Editing a nanobody against a Coriobacteriales ATP-binding protein

The target is an ATP-binding protein from Coriobacteriales, possibly just one domain of it: MSQNVSITVPADPEYARPVRMLAANLAVLAGLSVEDVEDARMVAEEGFVWCCATEPDAVAIEFKVGEGNVAISYAFGPSELAEDDQTSTYAELILSAVCDECSYDEATRTLRLTKSADVADA

The starting binder is a nanobody, numbered sequentially along its chain: QVQLQESGGGLVEAGGSLRLSCLGSGLTLSDFQVGWFRQAPGKEREFVASIVRSGSYTNYADSVKGRFTISRDNAKNTVYLQMSSLKPEDTAVYYCAGRDWYGEAVWGQGTQVTVSS

Structure prediction before any mutation:
């Protein structure tokens, strides 16, 4: 079905670079187009930086890699994503526009992002 | 002081064109992914367009694809939004915003665009 790749990184925006590079490479393995790989790179970075803004100790990241699909889950500790935080507003607007699916589950403190290829070409 | 300043807004007839500028002050905009966003009265702020730090990749809302073009000139510390074939529903306050590798997002003050029929 899909393959899982998991990492845990410090909640430090400097680690966004390794995170987006891994996401891009996994998107290539998933068979995404060049444009969709660039989208995956962008959403992975924005999602990670959003998690870092809540100042957890670390961010646990799971990539689910399928045919034409990459789903990214970020699990992080308790956070107060303030309703008037300029950074979370920026991230939400970018993620909702670029991801195919984007959701945050407050109960589990989990952000989920999905980027899928256009299956009409297959 | 770190700021983004939008300019180029105004009143334009439907079918017309405007070019918005987003100038960085106290920051090196080439380190920033930058986007344009807009908010019509009584509506939620929405994404319009974005451009990556290198300028090699852009993204657009479906409602503006083919009509708007985002670009950047890093030597001038500026990001642009070229708007063409404007419609009354494009009337809004337009904001530029960006985020670098480390920083929190920085938002501009907004510039009003009004498209008359």
């Amino acid at each position: 079905m899909s393959q899982n790749v998991s990492i845990t990184v410090p909640a430090d925006p400097e680690y966004a670079r390794p995170v987006r590079m891994l996401a891009a490479n996994l998107a290539v393995l998933a068979g995404l187009s060049v444009e969709d790989v660039e989208d995956a790179r962008m959403v992975a970075e924005e999602g990670f930086v959003w998690c870092c803004a809540t100042e957890p100790d670390a961010v646990a990241i799971e990539f689910k890699v399928g045919e034409g699909n990459v789903a990214i889950s970020y699990a992080f500790g308790p956070s107060e994503l303030a309703e008037d935080d300029q950074t979370s507003t920026y991230a939400e607007l970018i993620l909702s526009a670029v991801c195919d699916e984007c959701s945050y589950d407050e109960a589990t403190r989990t952000l989920r992002l999905t980027k899928s290829a256009d299956v009409a070409d297959a | 002081q770190v700021q983004l300043q939008e300019s180029g807004g105004g009143l334009v007839e439907a079918g017309g064109s405007l070019r918005l500028s987003c100038l960085g002050s106290g920051l090196t905009l080439s380190d920033f992914q930058v986007g344009w966003f807009r908010q019509a009265p009584g509506k939620e702020r929405e994404f319009v367009a974005s451009i990556v730090r290198s300028g090699s990749y852009t993204n657009y809302a479906d409602s503006v694809k083919g009509r708007f073009t985002i670009s950047r000139d890093n030597a001038k510390n500026t990001v642009y939004l070229q708007m063409s074939s404007l419609k009354p529903e494009d009337t809004a306050v337009y904001y530029c915003a960006g985020r670098d590798w480390y920083g929190e997002a920085v938002w501009g003050q907004g510039t009003q665009v009004t498209v008359s029929s």

Every structure here, and every gain, loss or lack of change, is a computed estimate rather than a measurement.

1. Q: What happens when the starting design, our first baseline, gets Asn59Leu in CDR2 and Arg99Leu in CDR3? A: Predicted binding is far weaker, and the mutant has no reliable docked structure. In the baseline, Asn59 hydrogen-bonds to target Asp39, while Arg99 forms salt bridges with target Glu45 and Glu46 and lies against Val49 and Tyr90. Leucine can neither donate a side-chain hydrogen bond nor balance a charge, so it probably suits these acidic partners poorly. Both edits are dropped.

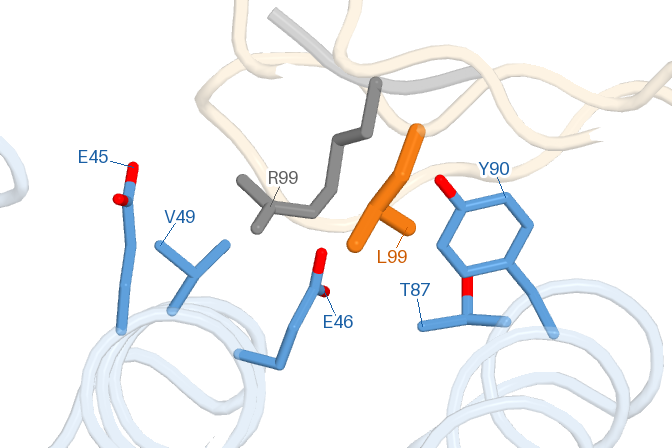
Arg99Leu near target Glu45, Glu46, Val49 and Tyr90, with the old side chain in gray, the new one in orange and target residues in blue. Here and below, any dashes link polar atoms that lie close in one sampled model; the discussion ignores those that don't recur across predictions.

2. Q: How do Ser50Tyr in CDR2 and Glu104Lys in CDR3 fare? A: This mutant scores far above the baseline. Ser50 only grazes target Met42 and Ile94, whereas the larger tyrosine rests against both, plausibly filling space beside a hydrophobic surface. Position 104 just brushes target Thr87 either way, though a positive charge may suit this acidic target better. The gain comes despite binder Arg99 losing its salt bridge to target Glu45. Neither edit can claim sole credit, and both enter the baseline.

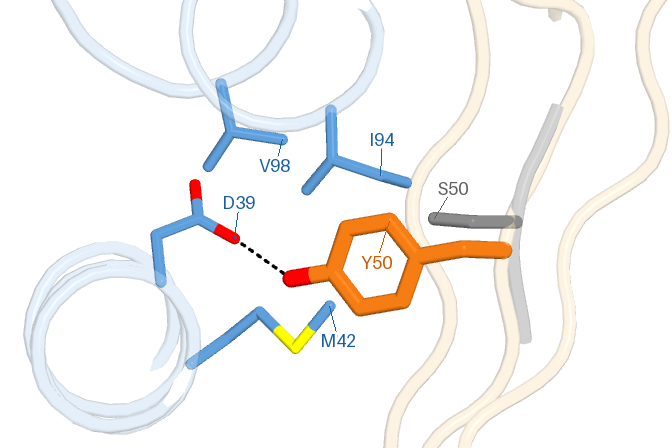
Ser50Tyr beside target Asp39, Met42, Ile94 and Val98.

3. Q: What about Tyr57Arg in CDR2 together with Arg99Ser? A: The pair is predicted to be harmful. Tyr57 hydrogen-bonds to target Asp39 and the backbone of Glu35, and leans on Glu38. Arginine looks like a reasonable replacement, keeping the Glu38 contact and forming salt bridges with Glu35 and Asp39. Ser99, however, retains only target Tyr90, giving up Glu46 and Val49. That loss may outweigh the new charge pairs, and the baseline stays.

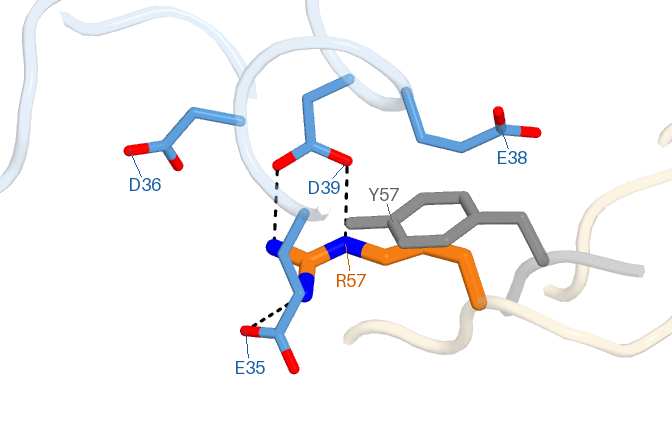
Tyr57Arg with target Glu35, Asp36, Glu38 and Asp39.

4. Q: What do two CDR3 edits, Arg99Lys and Trp101Ile, do? A: The mutant scores far below the baseline and is set aside. Lys99 preserves the salt bridge to target Glu46 and the contact with Tyr90, but lets go of Val49. Position 101 skims target Pro13 before and after. Elsewhere, binder Val52 meets target Met42, and binder Tyr57 loses its bond to the Glu35 backbone. These modest shifts don't fully explain so large a drop; arginine's shape may matter, or tryptophan may support the loop.

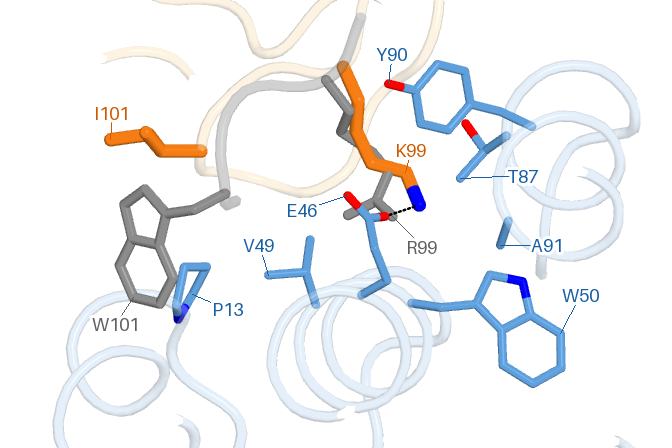
Arg99Lys and Trp101Ile with target Pro13, Glu46, Val49 and Tyr90.

5. Q: Where do Tyr50Pro and Arg53Glu, both in CDR2, leave the design? A: Predicted binding is weaker, so neither is kept. Pro50 still touches target Met42 but no longer reaches Ile94, and proline can strain a beta strand. The charge reversal at 53 trades a salt bridge with target Glu45 for one with target Arg20. Binder Gln33 also loses its hydrogen bond to target Glu46. Since position 53 finds a new partner, the proline is the more natural suspect.

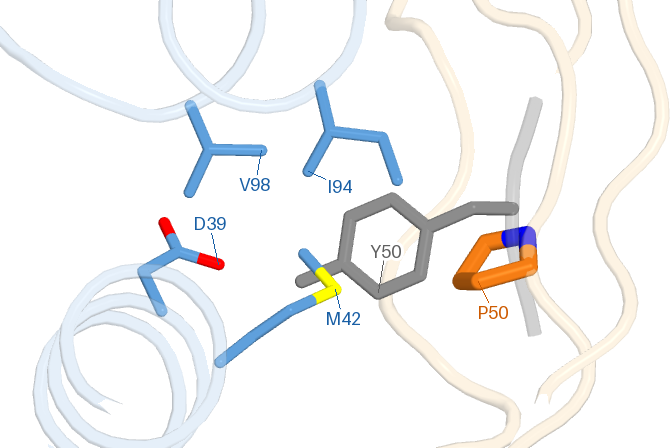
Tyr50Pro next to target Met42, Ile94 and Val98.

6. Q: How does CDR3 respond to Trp101Phe and Ala105Pro? A: The mutant lands below the baseline and is discarded. Ala105 makes a backbone hydrogen bond to target Thr87. Proline, which lacks a backbone NH, keeps the contacts with Thr87 and Tyr90 but loses that bond. Phe101 drifts out of touch with target Pro13. Binder Trp107 also loses its bond to the target's Gln86 backbone, Gln33 its bond to target Glu46, and Tyr50 its contact with target Ile94, suggesting a looser fit overall.

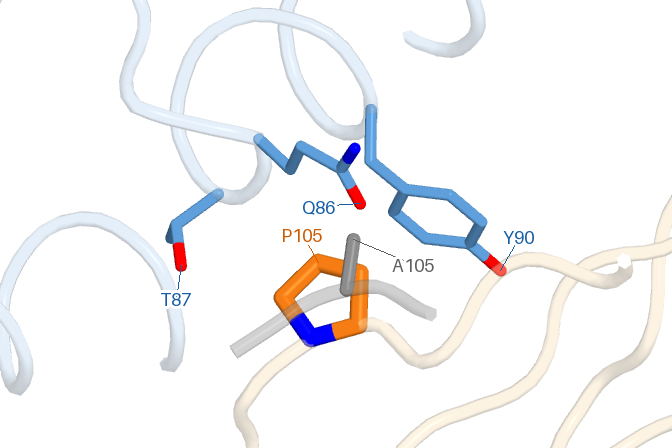
Ala105Pro alongside target Gln86, Thr87 and Tyr90.

7. Q: What is the effect of Arg53Pro with the CDR3 edit Gly103Leu? A: Together they are predicted to be harmful, and the baseline stands. Gly103 only brushes target Val49 and Thr87, while leucine settles against Pro13 and Val49; binder Gln33 also gains contact with target Tyr90. But Pro53 gives up the salt bridge to target Glu45 and finds no lasting partner. The added packing may not repay that loss, and both edits restrict the shapes their loops can take.

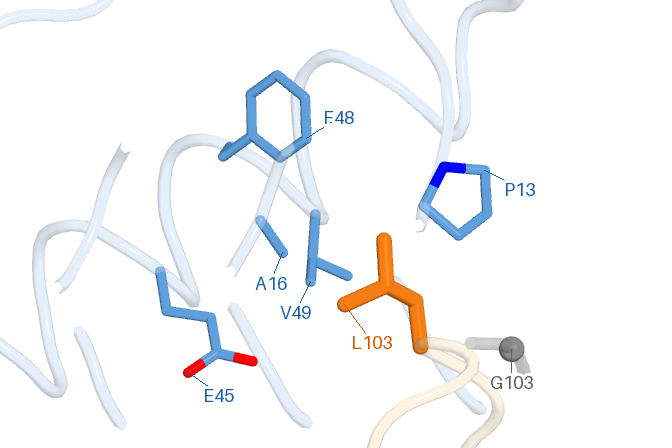
Gly103Leu near target Pro13, Phe48 and Val49, with the old binder laid onto the new pose.

8. Q: And if Tyr57Leu is paired with Arg99Gly? A: Predicted binding is much weaker, with no dependable placement on the target. Leucine lacks the hydroxyl that lets Tyr57 bond to target Asp39 and the Glu35 backbone. Glycine has no side chain to offer target Glu46, Val49 or Tyr90. Removing polar anchors from two loops at once probably leaves too little to orient the binder. Neither edit is carried forward.

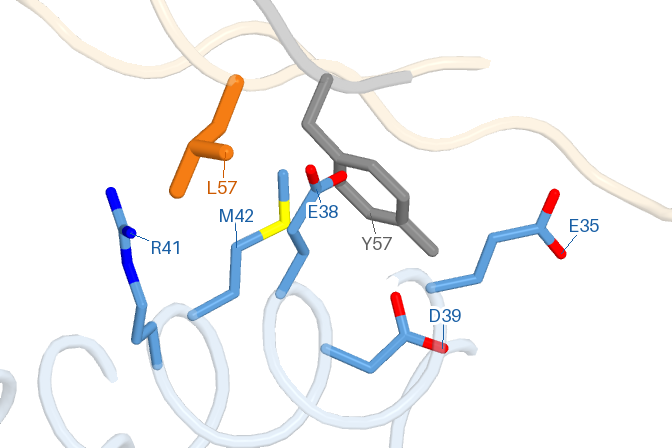
Tyr57Leu with target Glu35, Glu38, Asp39 and Met42.

9. Q: How do the CDR3 neighbors Trp101Val and Tyr102Phe perform? A: They score below the baseline and are left behind. Both positions make only glancing contact with target Pro13 before and after, and Phe102 also grazes Val49. Binder Arg99 regains its salt bridge to target Glu45 and sits closer to Glu46, while binder Tyr57 loses its bond to the target's Glu35 backbone. These mixed changes offer no clear reason for the decline.

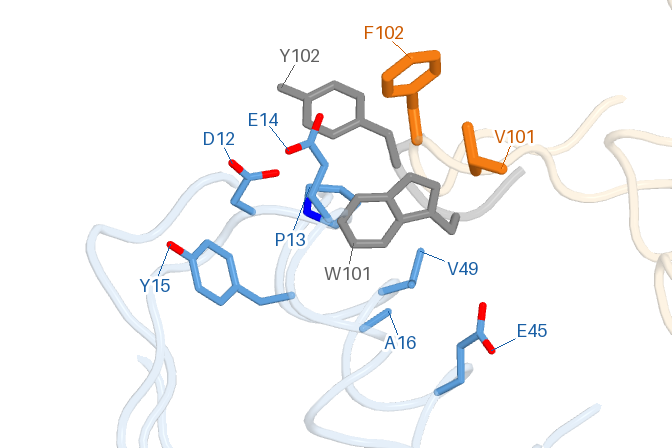
Trp101Val and Tyr102Phe near target Pro13, Glu14 and Val49.

10. Q: What comes of Asp100Tyr and Trp101Phe in the same loop? A: Predicted binding is weaker, so the baseline is unchanged. Position 100 has no persistent target contact as either residue, and position 101 moves from grazing target Pro13 to lying against Arg20. Binder Gln33 gains a hydrogen bond to target Tyr90, Arg99 a salt bridge to target Glu45, and Tyr102 a contact with target Glu14. These gains don't explain the result; perhaps the original residues help shape CDR3.

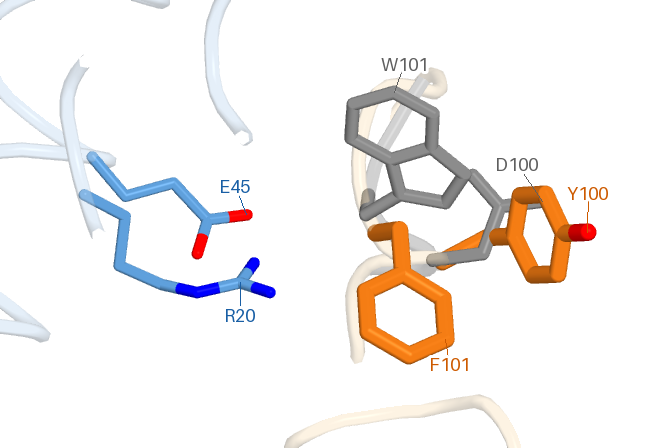
Asp100Tyr and Trp101Phe with target Arg20 and Glu45, the old binder laid onto the new pose.

11. Q: What does Val52Thr in CDR2 do in combination with Tyr102Phe? A: This pair is predicted to be helpful, and both join the baseline. Residue 52 makes no lasting target contact in either form, while Phe102 adds light touches on target Val49 and Ala53 to the one on Pro13. The benefit may be indirect. Binder Tyr50 now contacts and hydrogen-bonds to target Glu46 as binder Gln33 releases it, and binder Tyr57 gains target Met42 while losing the Glu35 backbone. Tyr102Phe also appeared in mutant 9, so its partner edit seems to matter.

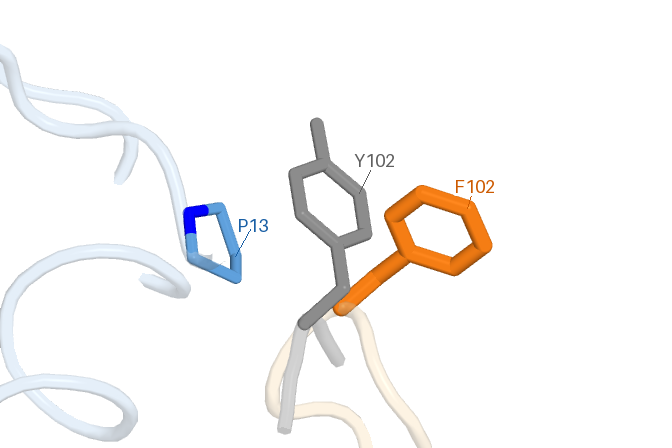
Tyr102Phe beside target Pro13.

12. Q: How does the design take Asn59Phe and Arg99Val? A: It falls far below the baseline, and both edits are dropped. Phe59 exchanges the hydrogen bond to target Asp39 for contact with Ala97 and Val98. Arg99, which in this baseline pairs with both target Glu45 and Glu46 and touches Val49 and Tyr90, becomes a valine that reaches only Tyr90. Binder Lys104 also slips off target Ala53. New hydrophobic contact apparently cannot compensate for stripping these acids of their partners.

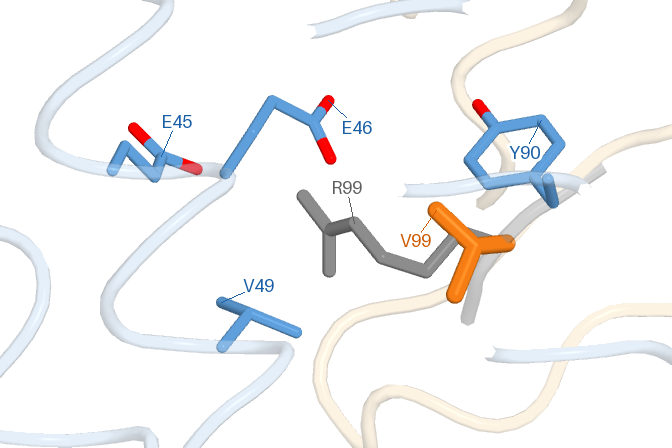
Arg99Val with target Glu45, Glu46, Val49 and Tyr90.

13. Q: What follows from Tyr50Lys and Ala105Thr? A: The combination is predicted to be very harmful, leaving no trustworthy model of the complex. Lysine could in principle pair with target Glu46, but it lacks the ring that Tyr50 lays against Met42 and Ile94. Threonine adds a branched side chain where Ala105 fits against target Thr87 and Tyr90, and may crowd them. Either could be responsible, and the baseline holds.

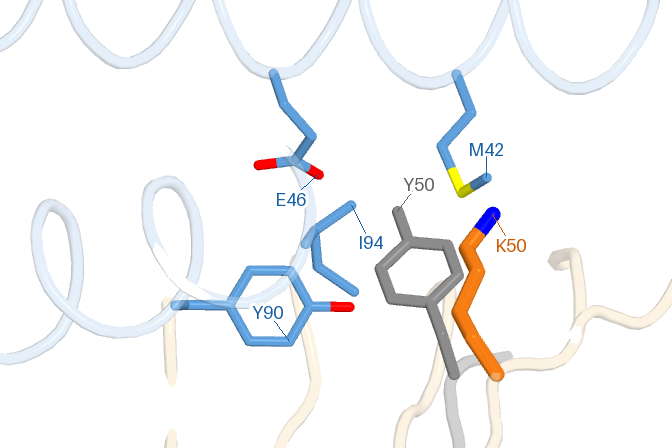
Tyr50Lys among target Met42, Glu46, Tyr90 and Ile94.

14. Q: What happens with Gln33Lys in CDR1 and Lys104Arg? A: Predicted binding is much weaker, and neither edit is retained. Lys33 keeps the backbone hydrogen bond to target Tyr90 and adds salt bridges to Glu45 and Glu46, but binder Arg99 loses its bridge to Glu45 and its snug fit against Glu46. Arg104 pairs with target Glu55, abandoning the contact and backbone bond that Lys104 makes with target Ala53. One reading is that Lys33 competes with Arg99 for acids that already have a partner.

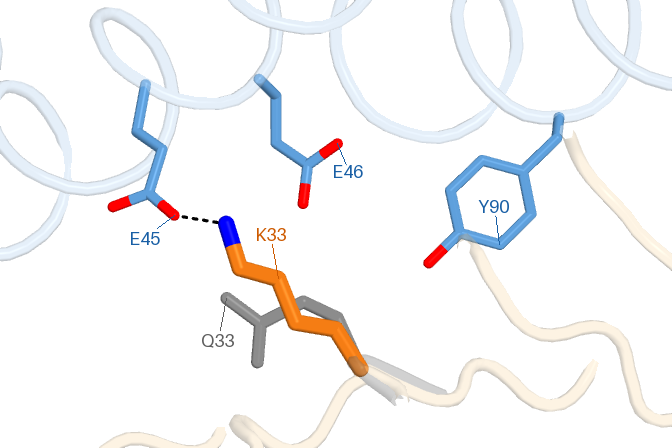
Gln33Lys facing target Glu45, Glu46 and Tyr90.

15. Q: How do two CDR1 edits, Thr28Asp and Gln33Pro, turn out? A: The mutant scores above the baseline and replaces it. Position 28 has no regular target contact before or after. Pro33 gives up the backbone hydrogen bond to target Tyr90 and only skims Glu46 and Tyr90, while binder Trp107 loses contact with target Leu93. The contacts don't account for the gain. Proline might stiffen CDR1 or leave room for Tyr50 and Arg99, but the effect of Asp28 cannot be separated out.

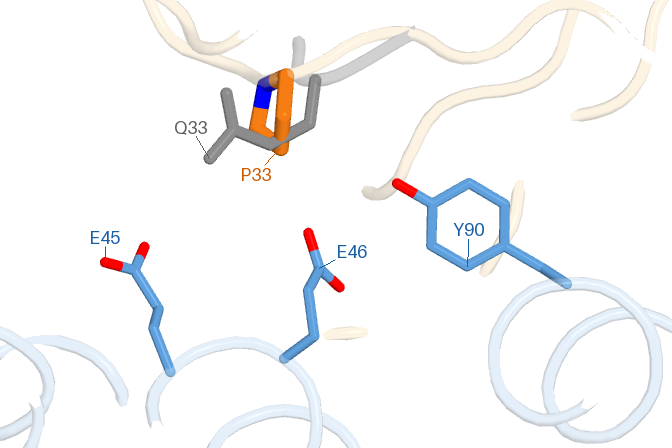
Gln33Pro near target Glu45, Glu46 and Tyr90.

16. Q: What do Tyr57Leu and Asn59Asp do to CDR2? A: They are predicted to be strongly harmful, so the baseline stays. Leu57 still touches target Glu38 and Asp39, but loses Met42 and the hydrogen bond to Asp39. Asp59 replaces asparagine's bond to that same acid with a nearby negative charge, which probably repels it. Contacts also vanish between binder Arg45 and target Leu93, binder Phe47 and target Ile94, and binder Tyr50 and target Glu46.

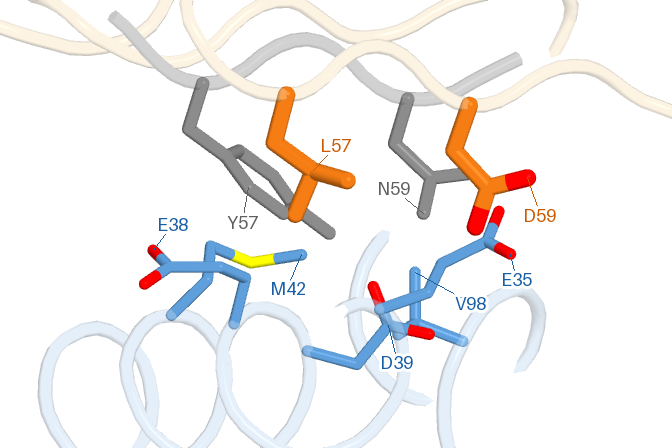
Tyr57Leu and Asn59Asp around target Glu38, Asp39 and Met42.

17. Q: What is the result of Tyr50Ser with Ala105Thr? A: The mutant scores far below the baseline, cannot be docked with confidence and is dropped. Serine is too small to span target Met42, Glu46 and Ile94 as tyrosine does. Yet the starting design docks with Ser50, so that alone may not explain the collapse. Thr105, shared with mutant 13, may again be crowding target Thr87 and Tyr90.

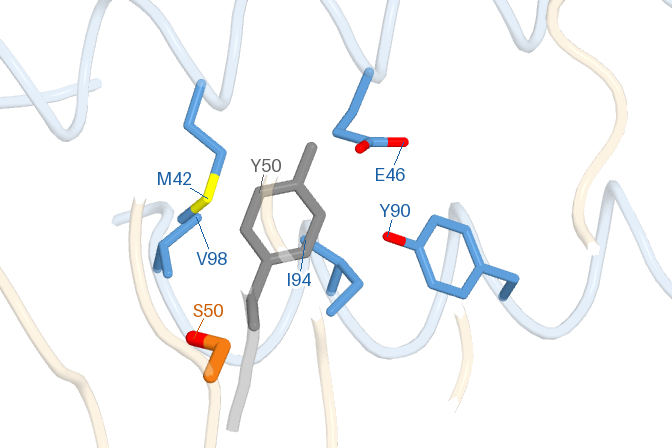
Tyr50Ser with target Met42, Glu46, Tyr90 and Ile94.

The best design overall is mutant 15, which carries Thr28Asp, Gln33Pro, Ser50Tyr, Val52Thr, Tyr102Phe and Glu104Lys. Its interface is modelled with confidence, and its predicted binding is far stronger than the starting design's: QVQLQESGGGLVEAGGSLRLSCLGSGLDLSDFPVGWFRQAPGKEREFVAYITRSGSYTNYADSVKGRFTISRDNAKNTVYLQMSSLKPEDTAVYYCAGRDWFGKAVWGQGTQVTVSS

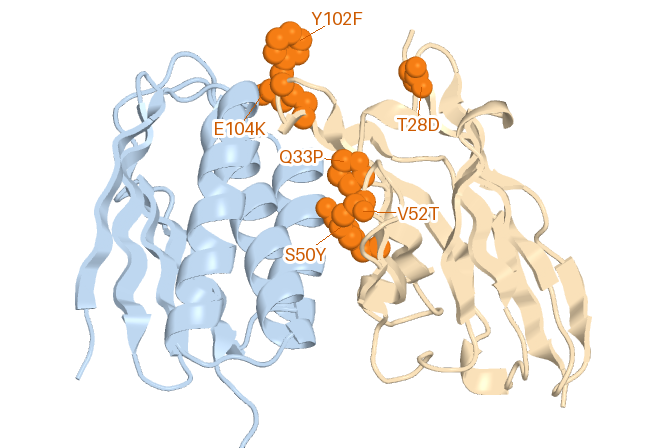
The whole final complex, with the target in pale blue, the binder in pale orange and side chains that differ from the start as orange spheres.

So what does this target want? Edits always came in pairs, so single-position lessons are inferences, but the predictions favor well-placed partners for its acidic residues. Binder Arg99 serves target Glu45 and Glu46, and every mutant replacing it scores lower, even with lysine. Binder Tyr57 and Asn59 hydrogen-bond to target Asp39, and an aromatic Tyr50 links Glu46 to the hydrophobic Met42 and Ile94.

The target's helix around Tyr90 is covered by binder framework residues Phe37, Arg45, Phe47 and Trp107, along with binder Ala97, none of them varied here. The predictions also favor a small Ala105 with its backbone free to bond to target Thr87, Lys104 reaching target Ala53 and Asp84, and a bulky Trp101, which ends up against target Glu14.

They disfavor hydrophobic replacements for the polar anchors, an acid at binder position 59, proline or threonine at 105, and an extra positive charge at 33 next to Arg99. Above all, new contacts alone are a poor guide, since several mutants gain salt bridges and still have weaker predicted binding.